# Editing a minibinder against AhpD

The target is the bacterial alkyl hydroperoxide reductase AhpD.

Target sequence: MNIDSIRERLPDTAKDIRLNLGNVSRSEHLSERQLWGTLVATALAVRCPELAAAIDAEAAEHLSEADLQLAKSVATTMAMNNVYYRFVHLLGKPEYSQLPARLRMQALGGPEEGKLDRELWALAVSAVNGCGMCVQAHEAVLAAGGVSSLQIQDAVRIAATVSAAATALTSCAASPSTN

Starting binder: GELSVDEAYEIFKKAYAEYKRLKKKLAKALKKKGGDDEEIEDLRSEVEDAKFNAFFAFRFFMEALQEEEERRRRR

Co-folded model of the target and the binder:
């Protein structure tokens, strides 16, 4: 199972997404760890098990097992954080930003080594989940760490393509099986 | 009500100071011989939360500053 197997199942109404999936693993600006970690994390975030399984299987050829699990941990941590910090942002009341969250988020706060890759994955997941404050916060860390806007754009291009693929697969699932 | 620019700045300063305090606490915990992994993980989580809160407070302050500048220009 791989990304091409997903592409073959997309209907003609999603032709643009089928074509974009063909290029999703190509980037002039991302390292292999950044690219495949973004694919793994965003595939989990879109909650489409079929798509996630295809991406995980292909990512295993490019990532260590540890990095594959870390990208998934970032995605699940951001699923929590995107809900919580979107709440803080949408209310716009500073009193909530003065309260400690009391949530464990160690997957983001791990050692300084590799932190920018985790931040990039977290930004891409935040874009999927629509947490504007989280996107801004992660971008500020990435920019301060020297990650270029082109690298960030590539990660978000992946997030957008993965999200659209999940939507397209859902449109295929409406018909009952003839079996 | 909206907070004044000065009030928003004070909230940001407090949030940033808390972030710095927690970073120092984490640094001390990391230097301990035989440090407690659970304590370190908790402190890492607190540092991440404080970092988000400081960023939000900073954005809120910047927004208040921009609104004050627009009010002056409308006059």
């Amino acid at each position: 199972m791989n990304i091409d197997s997903i592409r073959e199942r997309l209907p003609d109404t999603a032709k643009d997404i089928r074509l974009n999936l063909g290029n999703v693993s190509r980037s002039e600006h991302l390292s292999e760890r950044q690219l495949w970690g973004t694919l793994v994390a965003t595939a989990l975030a879109v909650r489409c098990p079929e798509l996630a399984a295809a991406i995980d299987a292909e990512a295993a050829e490019h990532l260590s097992e540890a990095d594959l699990q870390l990208a998934k941990s970032v995605a699940t941590t951001m699923a929590m954080n995107n809900v919580y910090y979107r709440f803080v942002h949408l209310l716009g009341k500073p009193e909530y930003s003065q309260l400690p969250a009391r949530l464990r988020m160690q997957a983001l706060g791990g050692p300084e080594e590799g932190k920018l890759d985790r931040e990039l994955w977290a930004l891409a997941v935040s874009a999927v989940n629509g947490c504007g404050m989280c996107v801004q916060a992660h971008e500020a860390v990435l920019a301060a760490g020297g990650v270029s806007s082109l690298q960030i754009q590539d990660a978000v291009r992946i997030a957008a393509t993965v999200s659209a693929a999940a939507t397209a697969l859902t449109s295929c699932a409406a018909s009952p099986s003839t079996n | 009500g909206e907070l004044s620019v000065d009030e928003a700045y004070e909230i940001f300063k407090k949030a940033y100071a808390e972030y710095k305090r927690l970073k120092k606490k984490l640094a001390k915990a990391l230097k301990k011989k035989g440090g407690d992994d659970e304590e370190i993980e908790d402190l890492r989580s607190e540092v991440e939360d404080a970092k988000f809160n400081a960023f939000f407070a900073f954005r809120f302050f910047m927004e208040a500053l921009q609104e004050e500048e627009e009010r002056r220009r409308r006059r």

Every structure and outcome here is a computed prediction, and none rests on a binding measurement.

## Step 1: L3Y, A15S, F56A

The binder's Leu3, in the N-terminal loop, rests on target Pro94, while Ala15 in helix 1 has no consistent partner. Phe56 in helix 2 contacts target Val88, His89, Ser97 and Met133.

The edited design scores above the start and becomes the baseline. Tyr3 stays on Pro94, Ser15 grazes Ser97, and Ala56 keeps only Met133. Binder Phe52 gains target Cys134, binder Phe60 gains target Lys93, and binder Asn53 shifts its hydrogen bond from the backbone of target Ser97 to that of Leu99. Removing a bulky ring may let helix 2 settle, though no edit is tested alone.

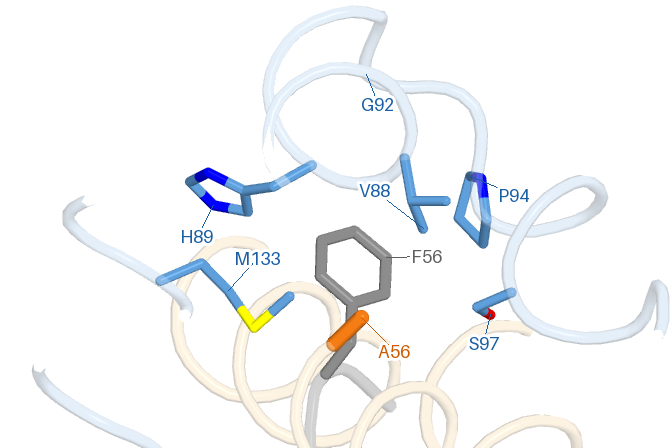
F56A near target Val88, His89, Ser97 and Met133, with the old side chain gray, the new one orange and target residues blue. In every panel, a dashed line is a polar contact in that particular model; the discussion ignores those that don't recur across predictions.

## Step 2: I11F, R44V, N53V

Binder Ile11 in helix 1 touches target Pro94 and Gln98. In helix 2, Arg44 lies along target Gln106, Gly109 and Gly110, hydrogen-bonding to the Gly110 backbone, and Asn53 meets target Ser97 and the Leu99 backbone.

This design scores far below the baseline. Phe11 adds Ser97, but both backbone hydrogen bonds disappear, and binder Asp49 leaves target Pro100 and Met105. Valine cannot replace asparagine's polar contact and is a weak helix former, either of which may contribute.

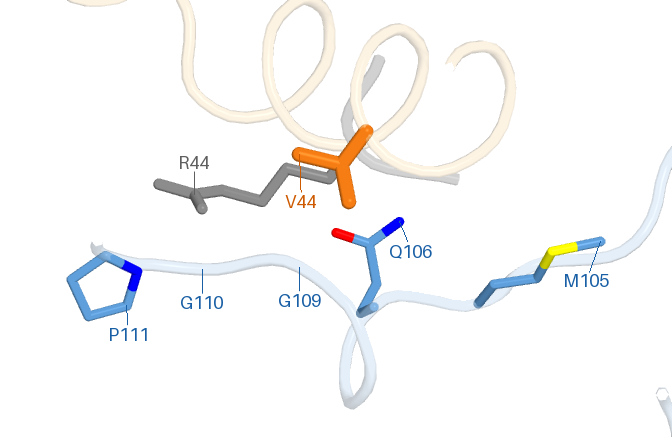
R44V beside target Gln106, Gly109 and Gly110.

## Step 3: I11L, E41P, A57Y

Binder Ile11 sits against target Pro94 and Gln98. In helix 2, Glu41 forms a salt bridge with target Arg104 and touches Gln106, while Ala57 skims target Ser97.

The edits are predicted to be very harmful. Tyr57 gains hydrogen bonds to Gln98 and the Pro94 backbone, but Leu11 only brushes Gln98 and Pro41 loses the salt bridge. Proline, lacking a backbone NH, may also disturb the helix.

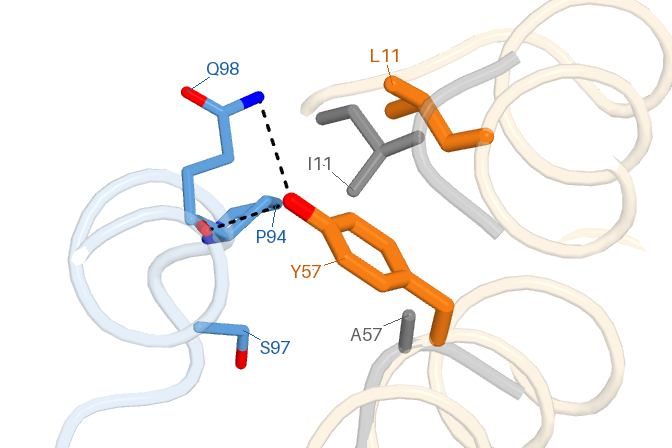
A57Y and I11L with target Pro94, Ser97 and Gln98.

## Step 4: Y3R, F55L, F60M

Binder Tyr3 touches target Pro94. On helix 2, Phe55 covers target Met133, Gln136 and Ala137, and Phe60 covers target His89, Gly92, Lys93 and Pro94.

By the score, the result is far inferior. Arg3 adds a salt bridge to target Glu95, Leu55 keeps the same partners, and Met60 loses His89. These modest changes hardly explain the drop, although broad rings may fill these surfaces better than aliphatic chains.

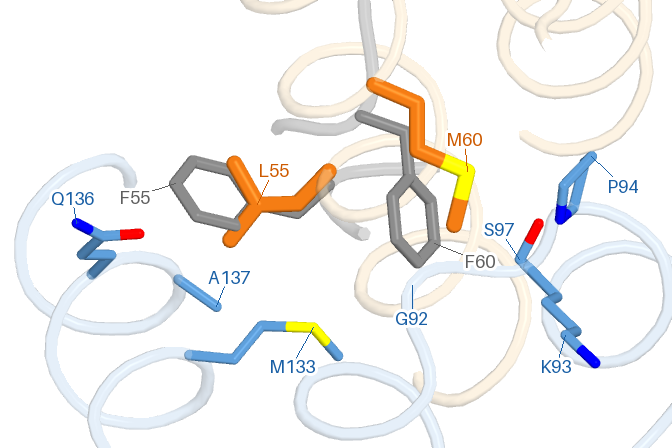
F60M and F55L near target Gly92, Pro94, Met133 and Ala137.

## Step 5: R44Q, E48Q, D49L

Binder Arg44 reaches the target's Gln106–Gly110 stretch. Further along helix 2, Glu48 contacts target Met105, Leu108 and Gly109, close to the like-charged Glu119. Asp49 hydrogen-bonds to target Tyr85 and the Ala101 backbone, and touches Pro100 and Met105.

The variant falls far below the baseline in score. Gln44 only hydrogen-bonds to Gln106, and Gln48 sheds the repulsion but loses Met105. Leu49 stays on Met105, bonds to Tyr85 through its backbone, and leaves Pro100 and Ala101. A hydrophobic side chain probably suits this polar site poorly.

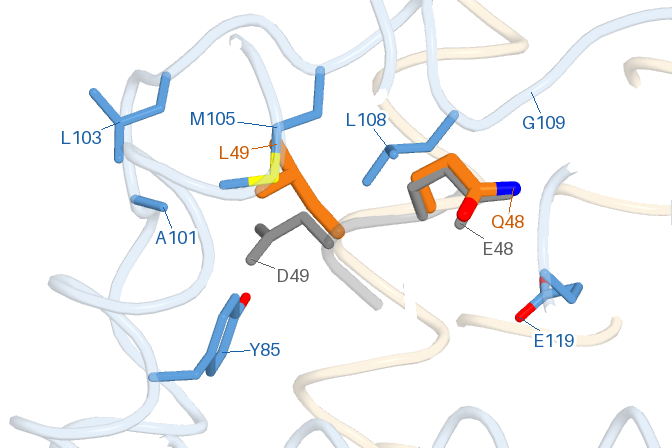
D49L and E48Q among target Tyr85, Ala101, Met105 and Leu108.

## Step 6: K14L, E41Q, S45E

Binder Lys14 in helix 1 grazes target Gln98, and Glu41 pairs with target Arg104. Ser45 in helix 2 nestles against Arg104 and hydrogen-bonds to the backbone of target Met105 and Gln106.

Together these are predicted to be harmful. Leu14 still grazes Gln98, and Gln41 gives up its salt bridge. Glu45 pairs with Arg104 and bonds to Gln106, but loses serine's backbone hydrogen bonds. Glutamate may be too long for a position so near the target's main chain.

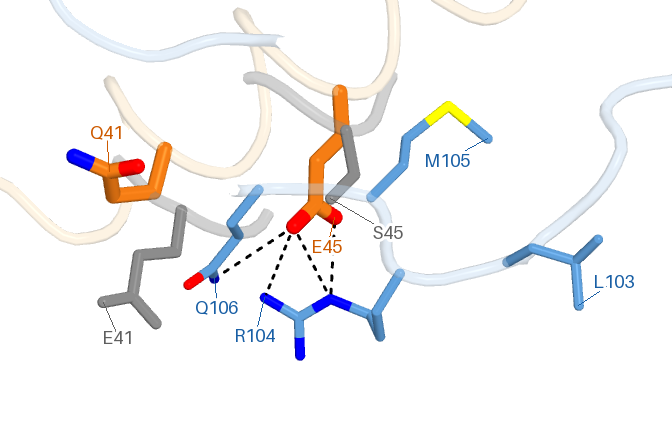
S45E and E41Q beside target Arg104, Met105 and Gln106.

## Step 7: R44M, R59H, F60Y

Binder Arg44 bonds to the target's Gly110 backbone. Late in helix 2, Arg59 hydrogen-bonds to target Gln136, and Phe60 spans target His89 and Gly92–Pro94.

The design scores below the baseline. Met44 keeps arginine's neighbors without the hydrogen bond, and His59 retains Gln136 while adding His89. Tyr60 loses His89 and Lys93, so its hydroxyl may be shifting the ring.

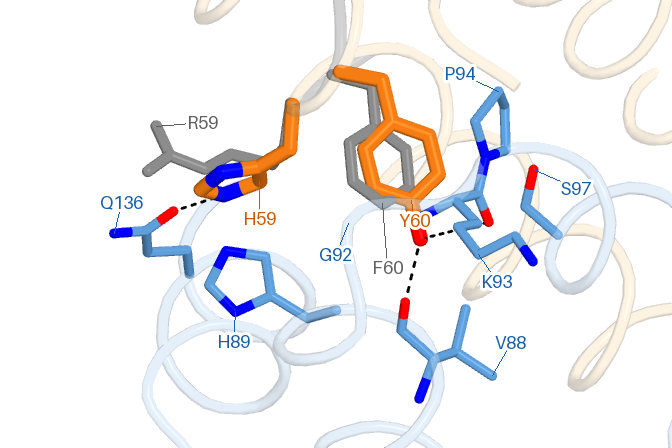
F60Y and R59H near target His89, Gly92, Pro94 and Gln136.

## Step 8: D49L, A57P, E63A

Binder Asp49 bonds to target Tyr85 and Ala101, Ala57 lightly meets target Ser97, and Glu63 in helix 2 hydrogen-bonds to target His89.

The outcome is far inferior by the score. The binder cannot be placed reliably, so its new contacts are unknown. A mid-helix proline and the removal of polar side chains are both plausible causes.

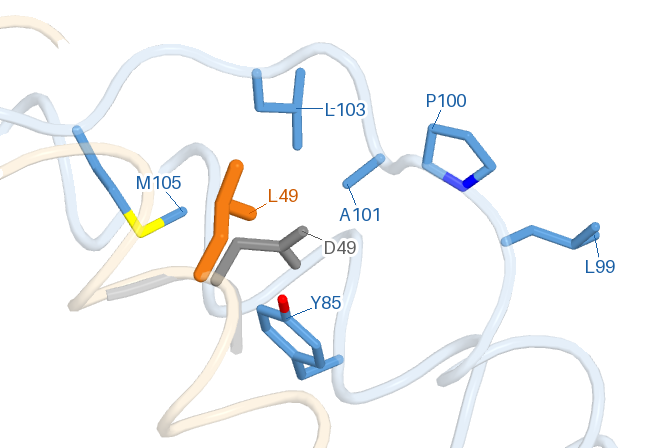
D49L with target Tyr85, Pro100, Ala101 and Met105.

## Step 9: R44L, S45A, F60Y

Binder Arg44 and Ser45 hydrogen-bond to the target backbone at Gly110 and at Met105–Gln106, respectively. Binder Phe60 rests on target His89 and Gly92–Pro94.

This set is predicted to be severely harmful, and no dependable arrangement of the complex emerges. Losing the serine hydroxyl while altering the ring at 60 may loosen both ends of the interface.

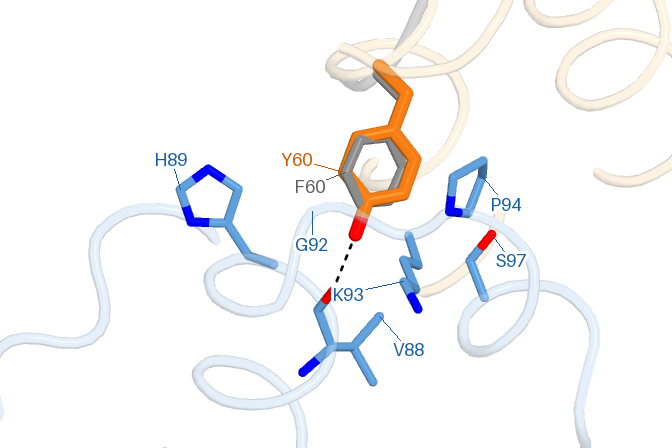
F60Y near target His89, Gly92, Lys93 and Pro94.

## Step 10: K14L, S45Y, E63N

Binder Lys14 skims target Gln98, Ser45 tucks against target Arg104–Gln106, and Glu63 bonds to target His89.

The score lands far below the baseline's, and the binder's position is too uncertain to assign contacts. Tyrosine is probably too large for the space serine occupies, though the shorter side chain at 63 could also matter.

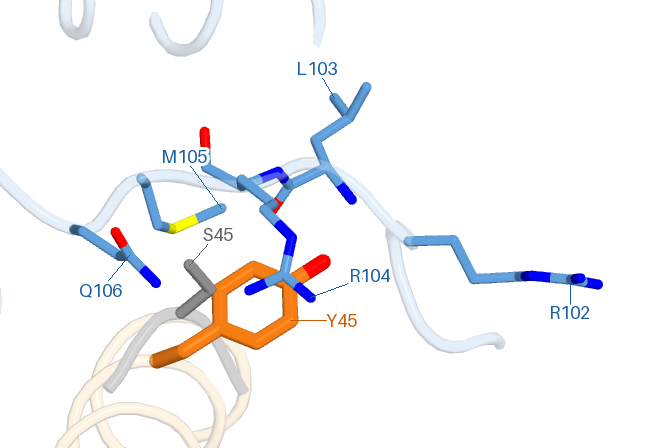
S45Y beside target Arg104, Met105 and Gln106.

## Step 11: L22A, E41A, R59L

Binder Leu22 in helix 1 makes no lasting target contact. Glu41 pairs with target Arg104 and touches Gln106, and Arg59 bonds to target Gln136.

Superior by the score, this design becomes the baseline. Ala22 remains uninvolved, and Ala41 keeps Gln106. Leu59 lies against target His89 and Met133, and binder Phe52 also gains Met133. Nonpolar contact around that methionine may outweigh the lost polar bonds. The salt bridge from 41 appears dispensable, perhaps because binder Asp42 also pairs with Arg104.

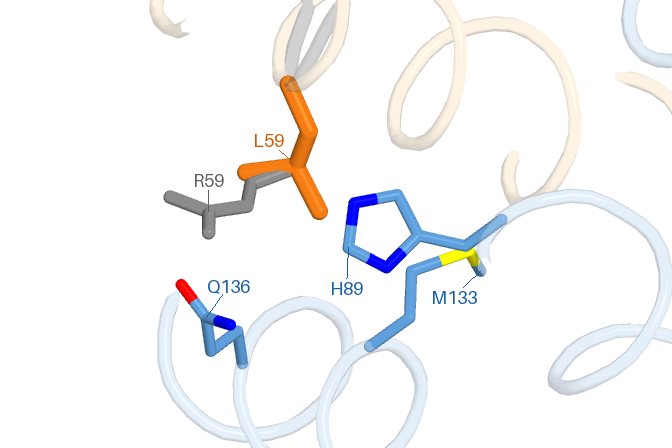
R59L with target His89, Met133 and Gln136.

## Step 12: I11M, K51R, N53D

Binder Ile11 contacts target Pro94 and Gln98. Lys51 in helix 2 forms a salt bridge with target Glu119, and Asn53 touches target Ser97 and bonds to the Leu99 backbone.

The combination is predicted to be harmful. Met11 keeps its partners and adds a backbone hydrogen bond with Gln98. Arg51 holds Glu119 and bonds to target His138. Asp53, however, only brushes target Tyr85, Ser97 and Leu99. Aspartate cannot donate a hydrogen bond as asparagine does, making it the likeliest cause.

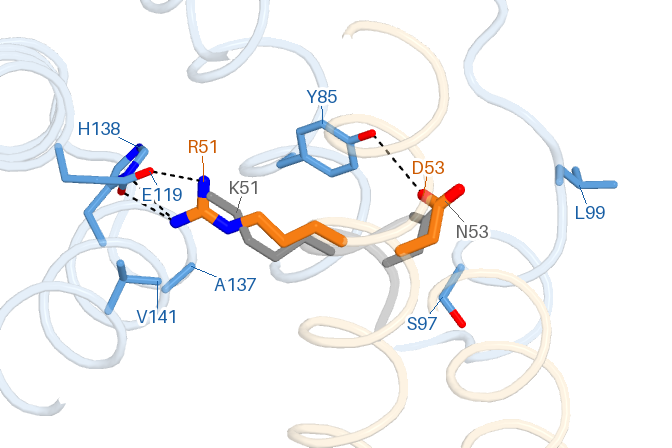
N53D and K51R near target Ser97, Leu99, Glu119 and His138.

## Step 13: E2K, D49S, E63W

Binder Glu2, in the N-terminal loop, has no regular partner. Asp49 bonds to target Tyr85 and Ala101, and Glu63 to target His89.

This variant scores far below the baseline. Lys2 remains unengaged, Ser49 keeps only target Met105, and Trp63 merely grazes target Gly92. Binder Phe60 also leaves His89. Serine seems too short to replace aspartate's hydrogen bonds, and tryptophan may disrupt the His89 site.

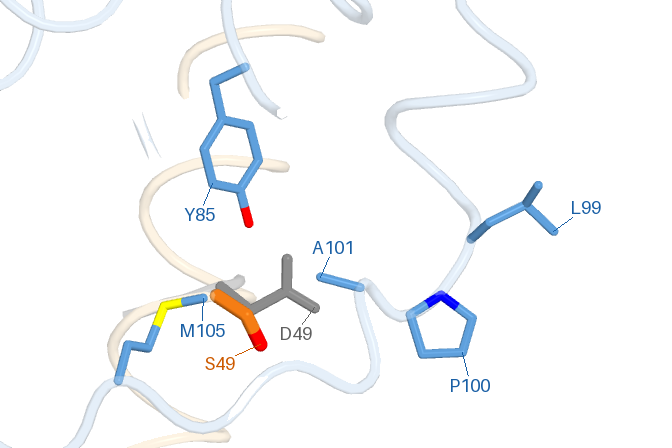
D49S among target Tyr85, Pro100, Ala101 and Met105.

## Step 14: E46D, E48M, K51R

Binder Glu46 in helix 2 has no stable target contact. Glu48 lies on target Met105 and Leu108 near Glu119, with which binder Lys51 pairs.

These edits are predicted to be helpful and join the baseline. Asp46 stays out of the interface. Met48 keeps Met105 and Leu108, probably suiting these hydrophobic partners while removing the repulsion from Glu119. Arg51 retains the salt bridge and touches target Val141, despite approaching the like-charged Lys115. Its own share is unclear, since it also appears in step 12.

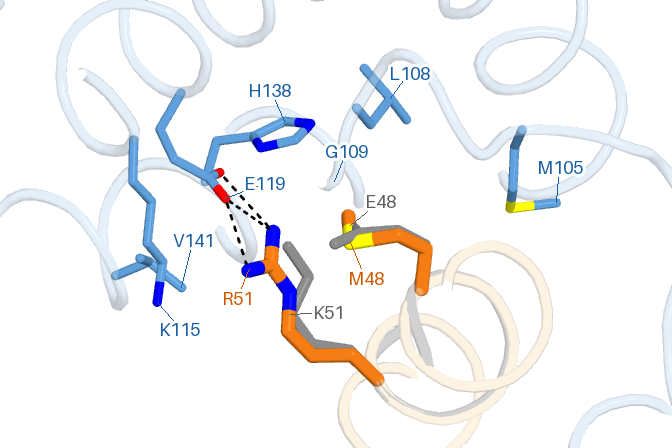
E48M and K51R with target Met105, Leu108, Glu119 and Val141.

## Step 15: G1H, S45A, F52V

Binder Gly1 skims target Gly92, and Ser45 bonds to the target's Met105–Gln106 backbone. Phe52, midway along helix 2, sits among target Met78, Tyr85, Cys134, Ala137 and His138.

By the score, the design is greatly inferior. His1 finds no partner, Ala45 loses the hydrogen bonds, and Val52 reaches only Tyr85. Binder Met48 and Asp49 both leave Met105. An underfilled pocket and a missing hydroxyl probably both contribute.

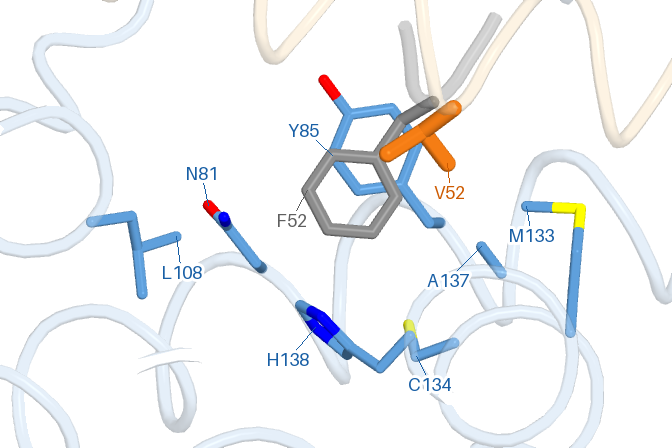
F52V among target Tyr85, Cys134, Ala137 and His138.

## Step 16: S45D, F55H, F60I

Binder Ser45 meets target Arg104–Gln106, Phe55 covers target Met133, Gln136 and Ala137, and Phe60 covers target His89 and Gly92–Pro94.

The result scores below the baseline. Asp45 keeps the backbone hydrogen bonds and adds a salt bridge to Arg104, His55 retains its partners, and Ile60 loses Lys93. Binder Asp49 slips off target Pro100 and Met105. The contacts give no clear explanation, but replacing both phenylalanines may weaken hydrophobic packing.

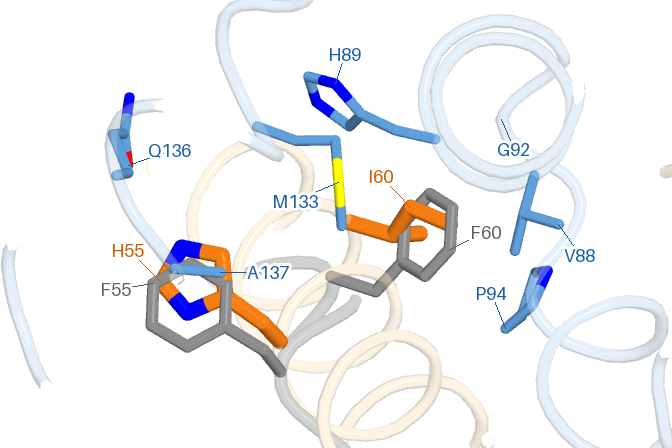
F60I and F55H near target His89, Pro94, Met133 and Ala137.

## Step 17: E38V, L59F, E63T

Binder Glu38, early in helix 2, grazes target Arg104. Leu59 contacts target His89 and Met133, and Glu63 bonds to His89.

The prediction is that these edits are very harmful. Val38 and Thr63 make no consistent contact, Phe59 loses Met133, and binder Phe52 loses target Met78. Threonine is probably too short to reach His89, and a rigid ring may fit worse than leucine at 59.

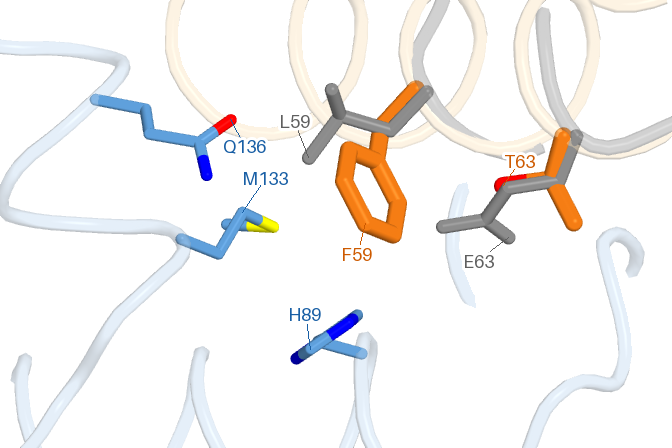
L59F and E63T beside target His89, Met133 and Gln136.

## Step 18: Y3F, D42N, R44S

Binder Tyr3 rests on target Pro94, Asp42 in helix 2 pairs with target Arg104, and Arg44 touches target Gln106 and bonds to the Gly110 backbone.

The edits are predicted to be harmless, scoring about level with the baseline, which stays unchanged. Phe3 keeps Pro94, Asn42 hydrogen-bonds to Arg104, and Ser44 only brushes Gln106, Gly109 and Gly110. Arg44's contacts thus seem dispensable here, suggesting that earlier drops involving it owe more to the accompanying edits.

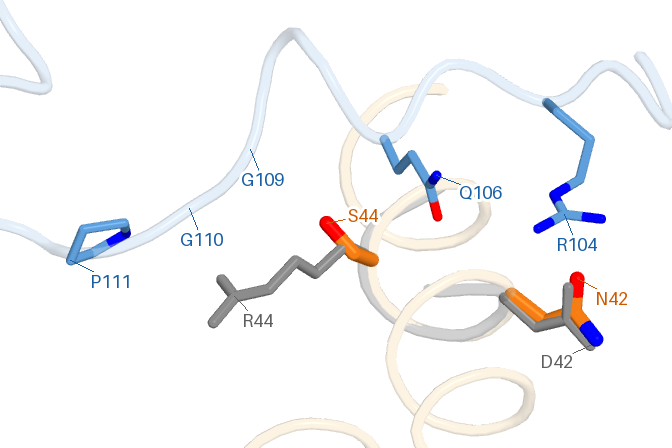
R44S and D42N near target Arg104, Gln106 and Gly110.

## The best design

The design from step 14 is the best overall and scores far above the start, with a confidently modelled interface. It carries L3Y, A15S, L22A, E41A, E46D, E48M, K51R, F56A and R59L.

Final binder: GEYSVDEAYEIFKKSYAEYKRAKKKLAKALKKKGGDDEEIADLRSDVMDARFNAFAAFLFFMEALQEEEERRRRR

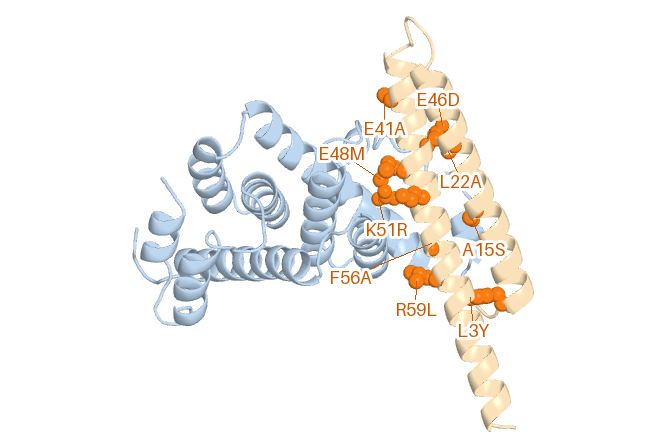
The whole final complex, with the target pale blue, the binder pale orange and side chains that differ from the start as orange spheres.

## What this target wants

Because the edits come in groups, each preference is an inference. The predictions favor an unbroken helix 2 with binder Phe52 in the pocket by target Tyr85 and Cys134, Phe55 over target Met133 and Ala137, and Phe60 against target His89 and Pro94. Between the rings they favor alanine at binder position 56 and leucine at 59. Binder Ile11 and an aromatic residue at 3 also cover Pro94.

The favored polar anchors are binder Ser45 on the target's Met105–Gln106 backbone, Asp49 on target Tyr85 and Ala101, Asn53 on the target's Leu99 backbone, and Glu63 on target His89. Near target Glu119, the predictions prefer uncharged, hydrophobic methionine at binder position 48 and a positive side chain at 51. Binder positions 41, 42 and 44 appear more tolerant.

The predictions disfavor proline in helix 2, replacing the three phenylalanine anchors, and changing the size or hydrogen bonding of the polar anchors, even when the replacement offers a new salt bridge.